The target, an M67 family metallopeptidase from Gemmatimonadota: MRIPASAFELIRGETERAYPHECCGALLGRLRDGAAREVVRVVPLANARASERERRYLIEPGTIRALDEQARADGLEILGFYHSHPEHAPLPSAFDGEHAWPWYTYLIVAVRNGVAGEARAWVLAGDRTRFQAEELVILQEAT

The starting binder, a nanobody (VHH): EVQLVESGGGLVQAGGSLRLSCVASGITDGLYNAAWYRQPPGNERDWVATIILQRTQYADSVKGRFTVSRDNAKNTLYLQMNSLEPEDTATYYCWDYERKIWGQGTLVTVSS

A model of the two together, with the target as the first chain:
Amino acid sequence: MRIPASAFELIRGETERAYPHECCGALLGRLRDGAAREVVRVVPLANARASERERRYLIEPGTIRALDEQARADGLEILGFYHSHPEHAPLPSAFDGEHAWPWYTYLIVAVRNGVAGEARAWVLAGDRTRFQAEELVILQEAT
Amino acid sequence: EVQLVESGGGLVQAGGSLRLSCVASGITDGLYNAAWYRQPPGNERDWVATIILQRTQYADSVKGRFTVSRDNAKNTLYLQMNSLEPEDTATYYCWDYERKIWGQGTLVTVSS
């Protein structure tokens, strides 16, 4: 997944502001030559899940469908989603695996002591047996 | 109550084609995140194809031969199966990832 530095910093800022809670959102953009996923727009989304423990994220399927329609009207598509892991590594949890949609990139940002840390990108296999690491490239924008 | 009902299975010769249907009842918001699985005789249930919004994915064993599609006006998921091989013999199930329900299955038998 290729993401502009400005978009990545917007995500990191949101993950810090939401700490100690999880935040989430959608990554909109285009498929490039060789099926590279290029992010154009970041859309913060309301977390549909309230949990007393770890405060796990969940995005309502109806919200995802409505966003897909709007994105396509703008000549974009959903490439994936992001969420934060307060005080945990940027690795998919069992909950992430149970609720993830195959094909989409899941960008996970670790947040330690209120500071955004390492981010990793993951794709759930179509058979749902494992997440595969996806290369994450932060694009420096031209002036 | 939500139910998925598969149909279109049967006996077909190798090299033939079948189209499976999975009709969803009791839903109001369509089949947007759904899949086909198959269970060969005496084996575990294997993933075949997934349709998610506008995206499709296929198991390597069926890629280029099978096509998954959807008609949300009819709440129906389809699997077009071409160039069938004896190894495709199985009970085929549809799965709704959002509602976490299985259909009852439809038997496909491919004779050599």

The site on the target combined a charged patch (Arg65, Asp68 and Arg72 on a helix, Glu77 on a strand), an aromatic loop (Trp101, Pro102, Trp103 and Tyr104) and another loop spanning Gly126 to Arg128. The nanobody's CDR1 and CDR3 met target Arg65 and Trp101, its CDR2 stretched across the aromatic loop and charged patch, and its framework Trp47 lay against target Gly126 and Asp127.

Numbering is sequential along each chain and follows no antibody scheme. All structures and binding effects here were predicted computationally, not measured.

## Step 1: Three swaps in CDR2

Ile52→Val/Leu53→Arg/Gln57→Arg produced a large predicted loss against the starting design. Binder Ile52 had rested on target Trp101, Pro102 and Tyr104, binder Leu53 on target Arg65, Asp68 and Trp101, and binder Gln57 on target Trp103. The variant could not be placed reliably, so its contacts were unknown. Extra positive charge near the target's arginines may have hurt, but no single swap could be blamed.

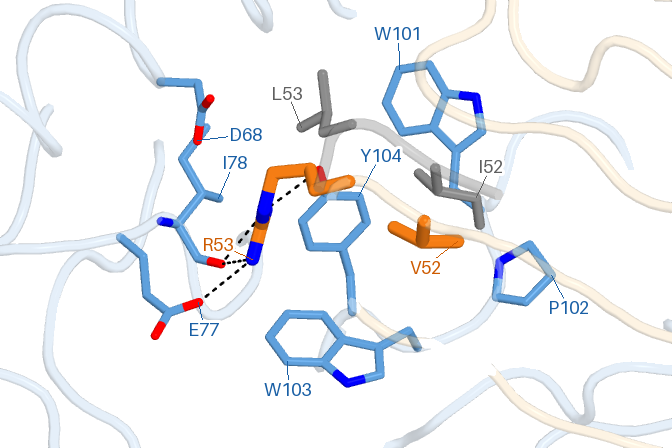
Leu53→Arg and Ile52→Val, with old side chains in gray, new ones in orange and target residues, including Asp68, Trp101 and Tyr104, in blue. These views use one predicted model apiece and draw its polar contacts as dashes; only those that persist from model to model count as bonds in the text.

## Step 2: The charge of CDR2

Predicted affinity decreased sharply with Gln54→Glu/Arg55→Ala. Binder positions 54 and 55 still touched target Arg72 and Trp103, respectively, but alanine could not keep the arginine's salt bridge to target Glu77. Binder Ile52 and Leu53 also lost some contact with the aromatic loop. Leaving Glu77 without its partner was a plausible cost, though the swaps were not tested separately.

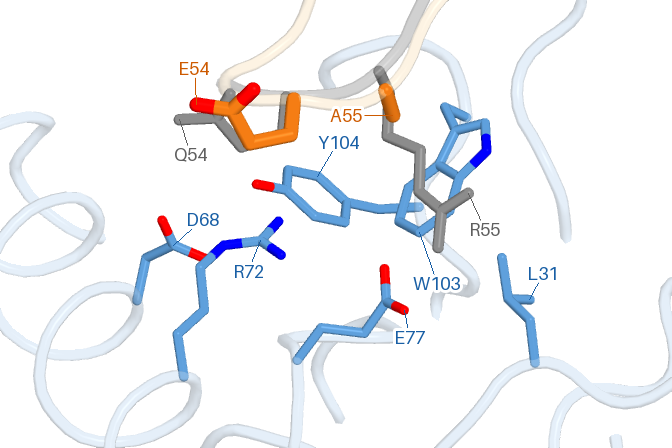
Gln54→Glu and Arg55→Ala with target Arg72, Glu77 and Trp103.

## Step 3: Shorter side chains at 33 and 52

Asn33→Ser/Ile52→Val left predicted affinity about the same, so the starting design remained the current lead. Serine kept the contact with target Trp101 and added a hydrogen bond to it. Valine held on to target Trp101 and Tyr104 but no longer reached Pro102. The two effects may have offset each other.

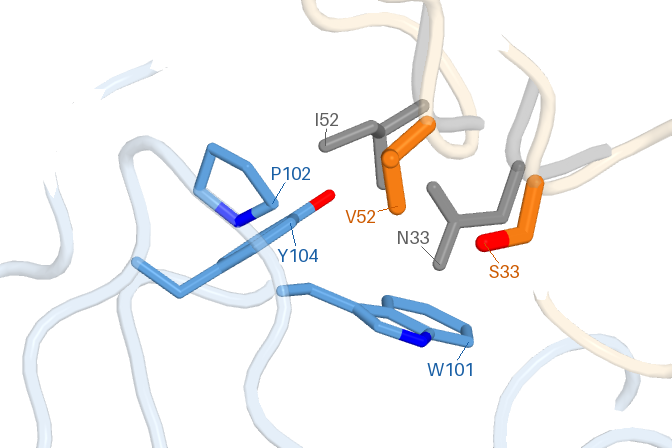
Asn33→Ser and Ile52→Val beside target Trp101, Pro102 and Tyr104.

## Step 4: Three swaps in CDR1

Tyr32→Asp/Asn33→Ala/Ala34→Met brought a predicted gain and became the current lead. Where tyrosine had only leaned on target Arg65, aspartate also formed a salt bridge, and the binder's Asp29 picked up a backbone hydrogen bond with the same arginine. Binder Ala33 kept the contact with target Trp101, offering a small nonpolar group to the ring. Position 34 had no lasting target contact before or after. Both charge pairing and a closer fit could have contributed.

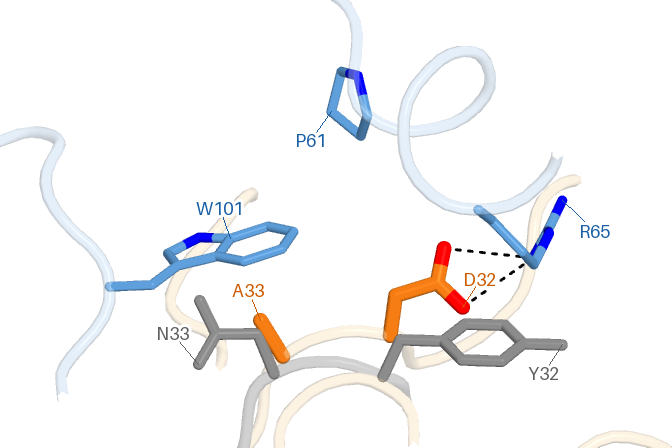
Tyr32→Asp and Asn33→Ala with target Pro61, Arg65 and Trp101.

## Step 5: Histidine at 32

Asp32→His made little difference to predicted affinity and was not kept. Histidine stayed against target Arg65 without the salt bridge, while binder Tyr97 gained contact with target Trp101 and some CDR2 contacts fell away. Apparently, a salt bridge from position 32 was not essential.

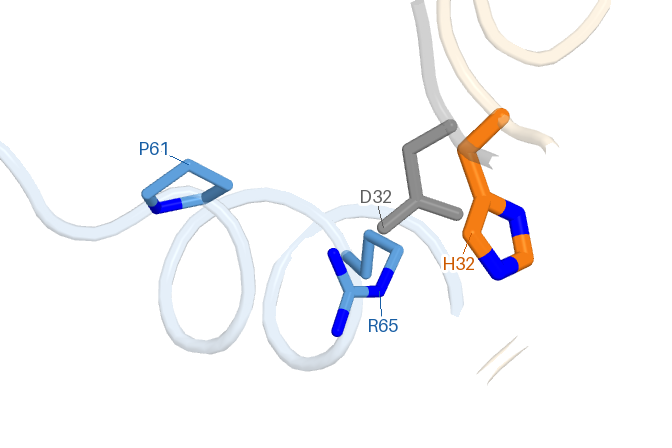
Asp32→His next to target Pro61 and Arg65.

## Step 6: Asparagine back at 33

Reverting one swap, Ala33→Asn, caused a large predicted loss. Asparagine still touched target Trp101, but binder Ile52 and Leu53 both came away from that ring, and Leu53 also left target Arg65. The larger, polar amide probably disturbed how the neighboring side chains fitted around the tryptophan. This single swap showed that Ala33 mattered in the current lead.

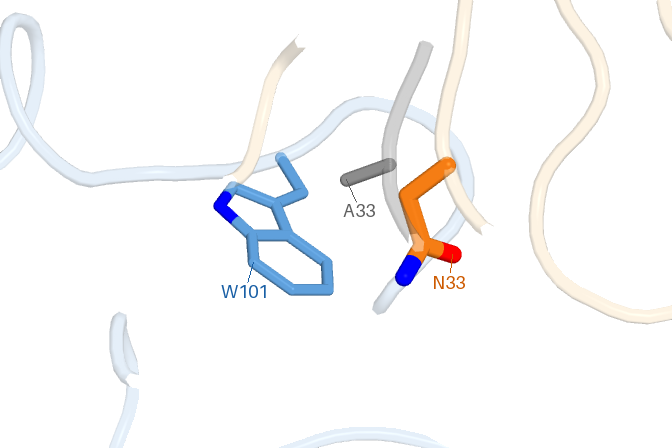
Ala33→Asn beside target Trp101.

## Step 7: Branched side chains at 52 and 97

With Ile52→Val/Tyr97→Ile, predicted affinity held steady and the current lead stayed in place. Valine preserved the contacts with target Trp101 and Tyr104, while binder Ile97 kept target Arg128 but gave up Pro102. New hydrogen bonds may have compensated: binder Glu98 reached target Trp101, and binder Thr50 and Lys100 reached the backbones of target Gly126 and target Glu98, respectively.

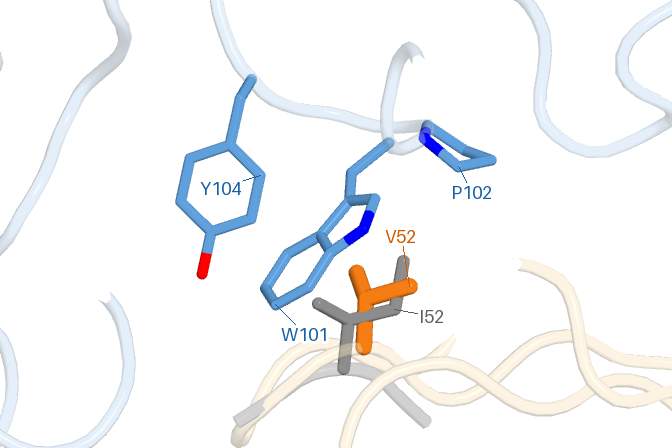
Ile52→Val with target Trp101, Pro102 and Tyr104.

## Step 8: Phenylalanine at 52

A large predicted loss followed Ile52→Phe. The ring retained target Trp101 and Tyr104 and even reached Ile64. Elsewhere, however, binder Leu53 parted from target Trp101, binder Tyr97 left target Pro102, and binder Asp29 lost its backbone hydrogen bond with target Arg65. The added bulk seemed to unsettle the surrounding interface.

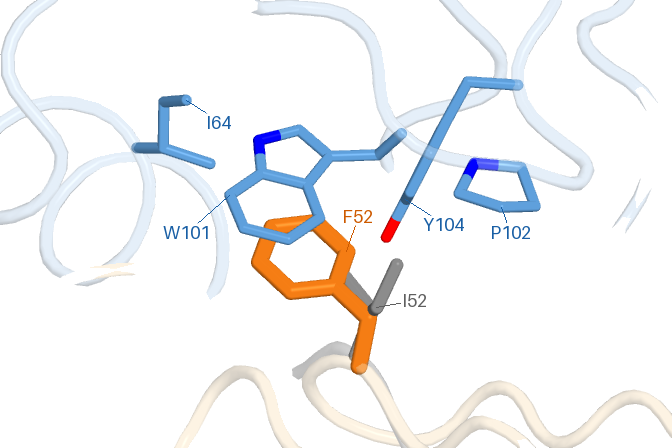
Ile52→Phe among target Ile64, Trp101, Pro102 and Tyr104.

## Step 9: Valine alone at 52

On its own, Ile52→Val decreased predicted affinity. Valine touched the same target residues, Trp101 and Tyr104, so the contacts offered no clear explanation. Being one carbon smaller, it may have filled the space less well. The result also suggested that Tyr97→Ile had made up for the valine in step 7.

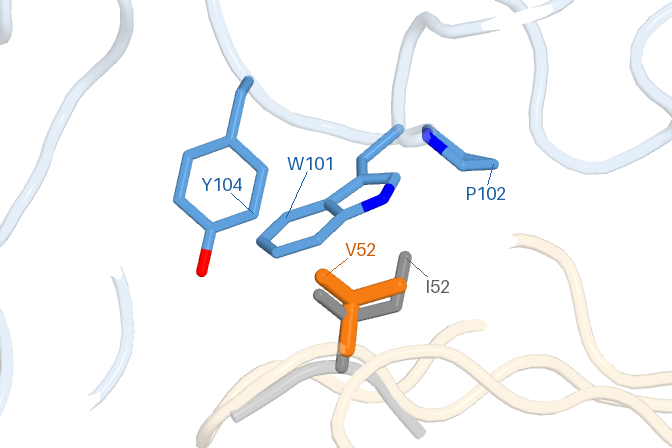
Ile52→Val beside target Trp101, Pro102 and Tyr104.

## Step 10: Alanine at 30, lysine at 53

Gly30→Ala/Leu53→Lys led to a steep decrease in predicted affinity. Binder Gly30 had only grazed target Arg65, whereas binder Leu53 had nestled against target Arg65, Asp68 and Trp101. No dependable bound structure emerged. As in step 1, a positive charge had replaced the leucine, but again it came with another change that could have been responsible.

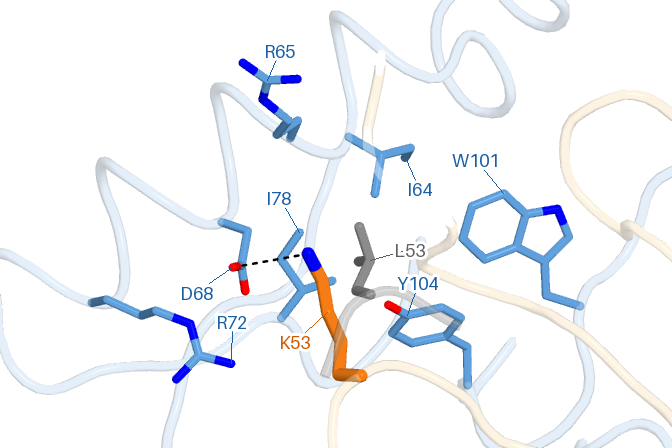
Leu53→Lys with target Arg65, Asp68, Arg72 and Trp101.

## Step 11: Asparagine at 53

Leu53→Asn gave a large predicted loss. Asparagine stayed against target Asp68 and formed a hydrogen bond to target Tyr104, but lost the leucine's contacts with Arg65 and Trp101. The two side chains are similar in size, which suggested that leucine's hydrophobic surface was worth more here than the new polar bond.

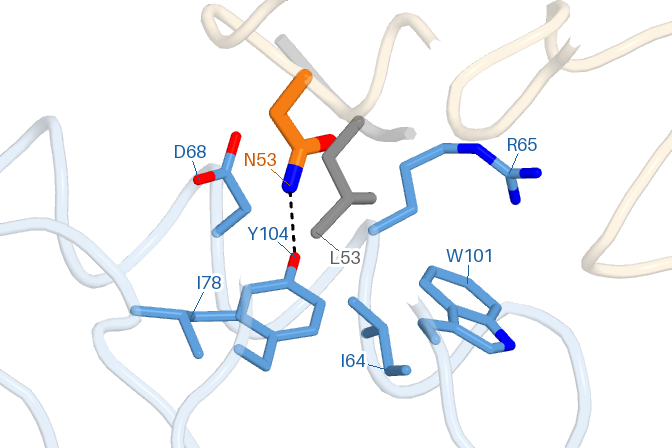
Leu53→Asn among target Arg65, Asp68, Trp101 and Tyr104.

## Step 12: Tryptophan at 53

Predicted affinity fell far below that of the current lead with Leu53→Trp. Despite its size, tryptophan touched only target Asp68, losing Arg65 and Trp101. Hydrophobic character alone was evidently insufficient, and the broad, rigid ring probably could not settle where leucine had.

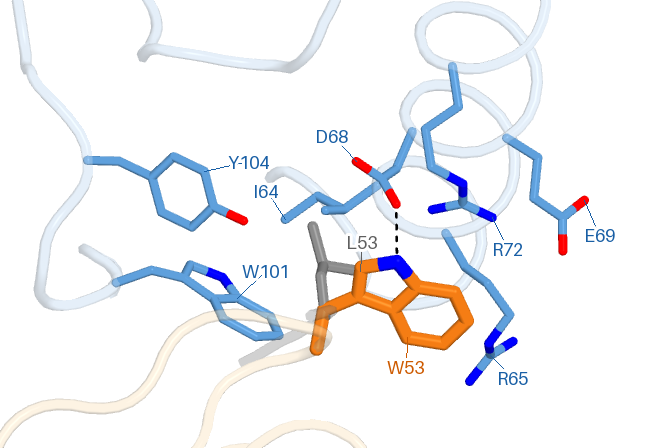
Leu53→Trp with target Arg65, Asp68 and Trp101.

## Step 13: Histidine at 55

Arg55→His increased predicted affinity and joined the CDR1 swaps in the current lead. Arginine had formed a salt bridge with target Glu77, but had also sat near the positive charge of target Arg72. Histidine, usually neutral, hydrogen-bonded to Glu77 and stayed on target Trp103, though it left Tyr104. Binder Gln54 also turned from Arg72 to bond with Glu77.

Easing repulsion while keeping a partner for Glu77 was a likely explanation. The predicted gain came even though binder Leu53 lost contact with target Arg65 and Trp101, so those contacts alone could not account for the earlier losses.

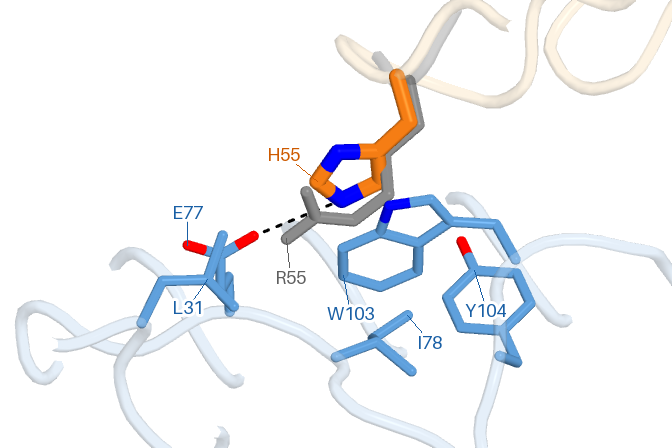
Arg55→His beside target Glu77, Trp103 and Tyr104.

## Step 14: Arginine at 54

Gln54→Arg was roughly neutral for predicted affinity and was not carried forward. It traded the hydrogen bond to target Glu77 for a salt bridge with target Asp68, but also lay against the like-charged target Arg72. Attraction and repulsion may have balanced out.

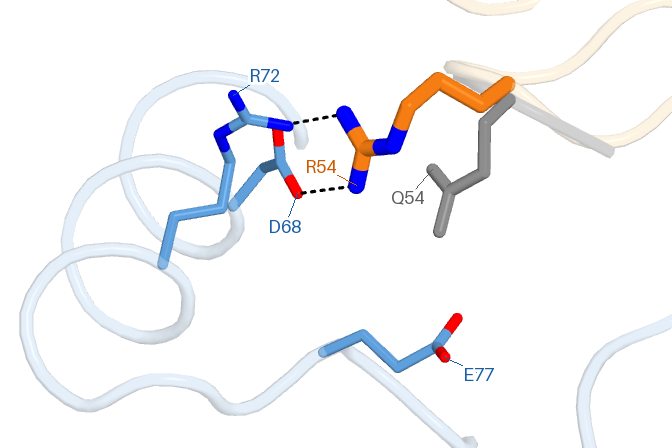
Gln54→Arg with target Asp68, Arg72 and Glu77.

## Step 15: Two swaps in CDR3

Tyr97→Met/Glu98→Asp delivered a predicted gain, and both swaps were kept. Methionine touched only target Pro102, where tyrosine had also reached Trp101 and Arg128. The shorter acid at binder position 98 stayed against target Pro61 and Trp101, and its hydrogen bond moved from the backbone of target Gly62 to Trp101.

Binder Ile52, Leu53 and His55 also gained contact with target Pro102, Trp101 and Tyr104, respectively, although binder Gln54 let go of target Glu77. Together, the swaps may have seated the nanobody more snugly on the aromatic loop.

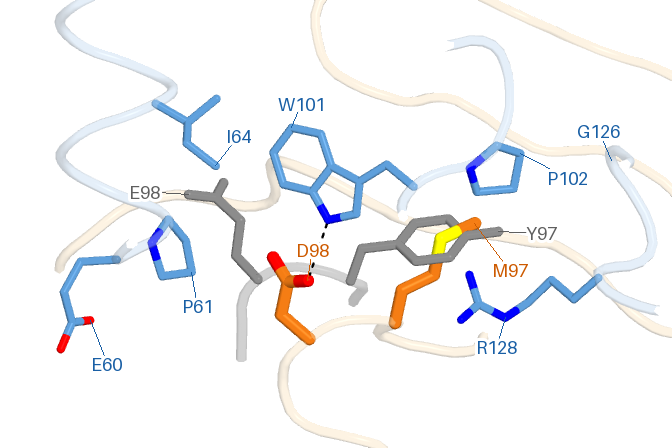
Tyr97→Met and Glu98→Asp with target Pro61, Trp101, Pro102 and Arg128.

## What this target wanted

The best design overall: EVQLVESGGGLVQAGGSLRLSCVASGITDGLDAMAWYRQPPGNERDWVATIILQHTQYADSVKGRFTVSRDNAKNTLYLQMNSLEPEDTATYYCWDMDRKIWGQGTLVTVSS

It carried Tyr32→Asp/Asn33→Ala/Ala34→Met/Arg55→His/Tyr97→Met/Glu98→Asp. The predicted gain over the start was large, and the interface was modelled with confidence.

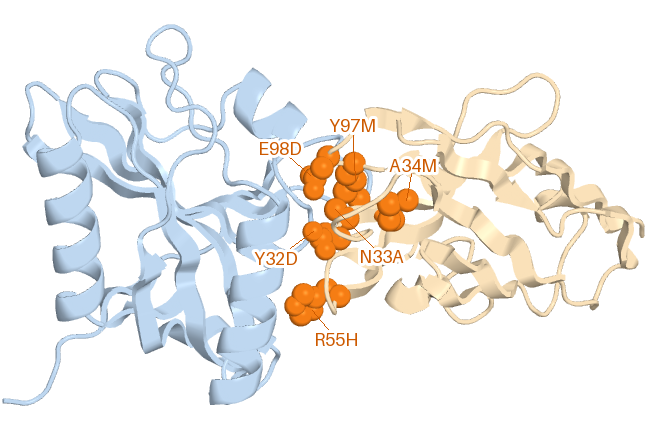
The final complex, with the target in pale blue, the binder in pale orange and side chains that differ from the start as orange spheres.

The predictions favored closely fitted nonpolar side chains around target Trp101: a small alanine at binder position 33, isoleucine at 52 and leucine at 53. At the charged patch, they favored histidine at binder position 55, which could pair with target Glu77 without placing an arginine's charge near Arg72. In CDR3, they favored Met97 and Asp98 as a pair, against target Pro102 and Trp101. Binder Trp47 held its contacts with target Gly126 and Asp127 in both the starting and final designs, but was never varied.

Binder positions 32 and 54 were more tolerant, and a salt bridge from either made little predicted difference. The changes to avoid were asparagine at 33, a smaller or bulkier residue at 52, a polar or oversized one at 53 and, less certainly, any swap that left target Glu77 without a partner.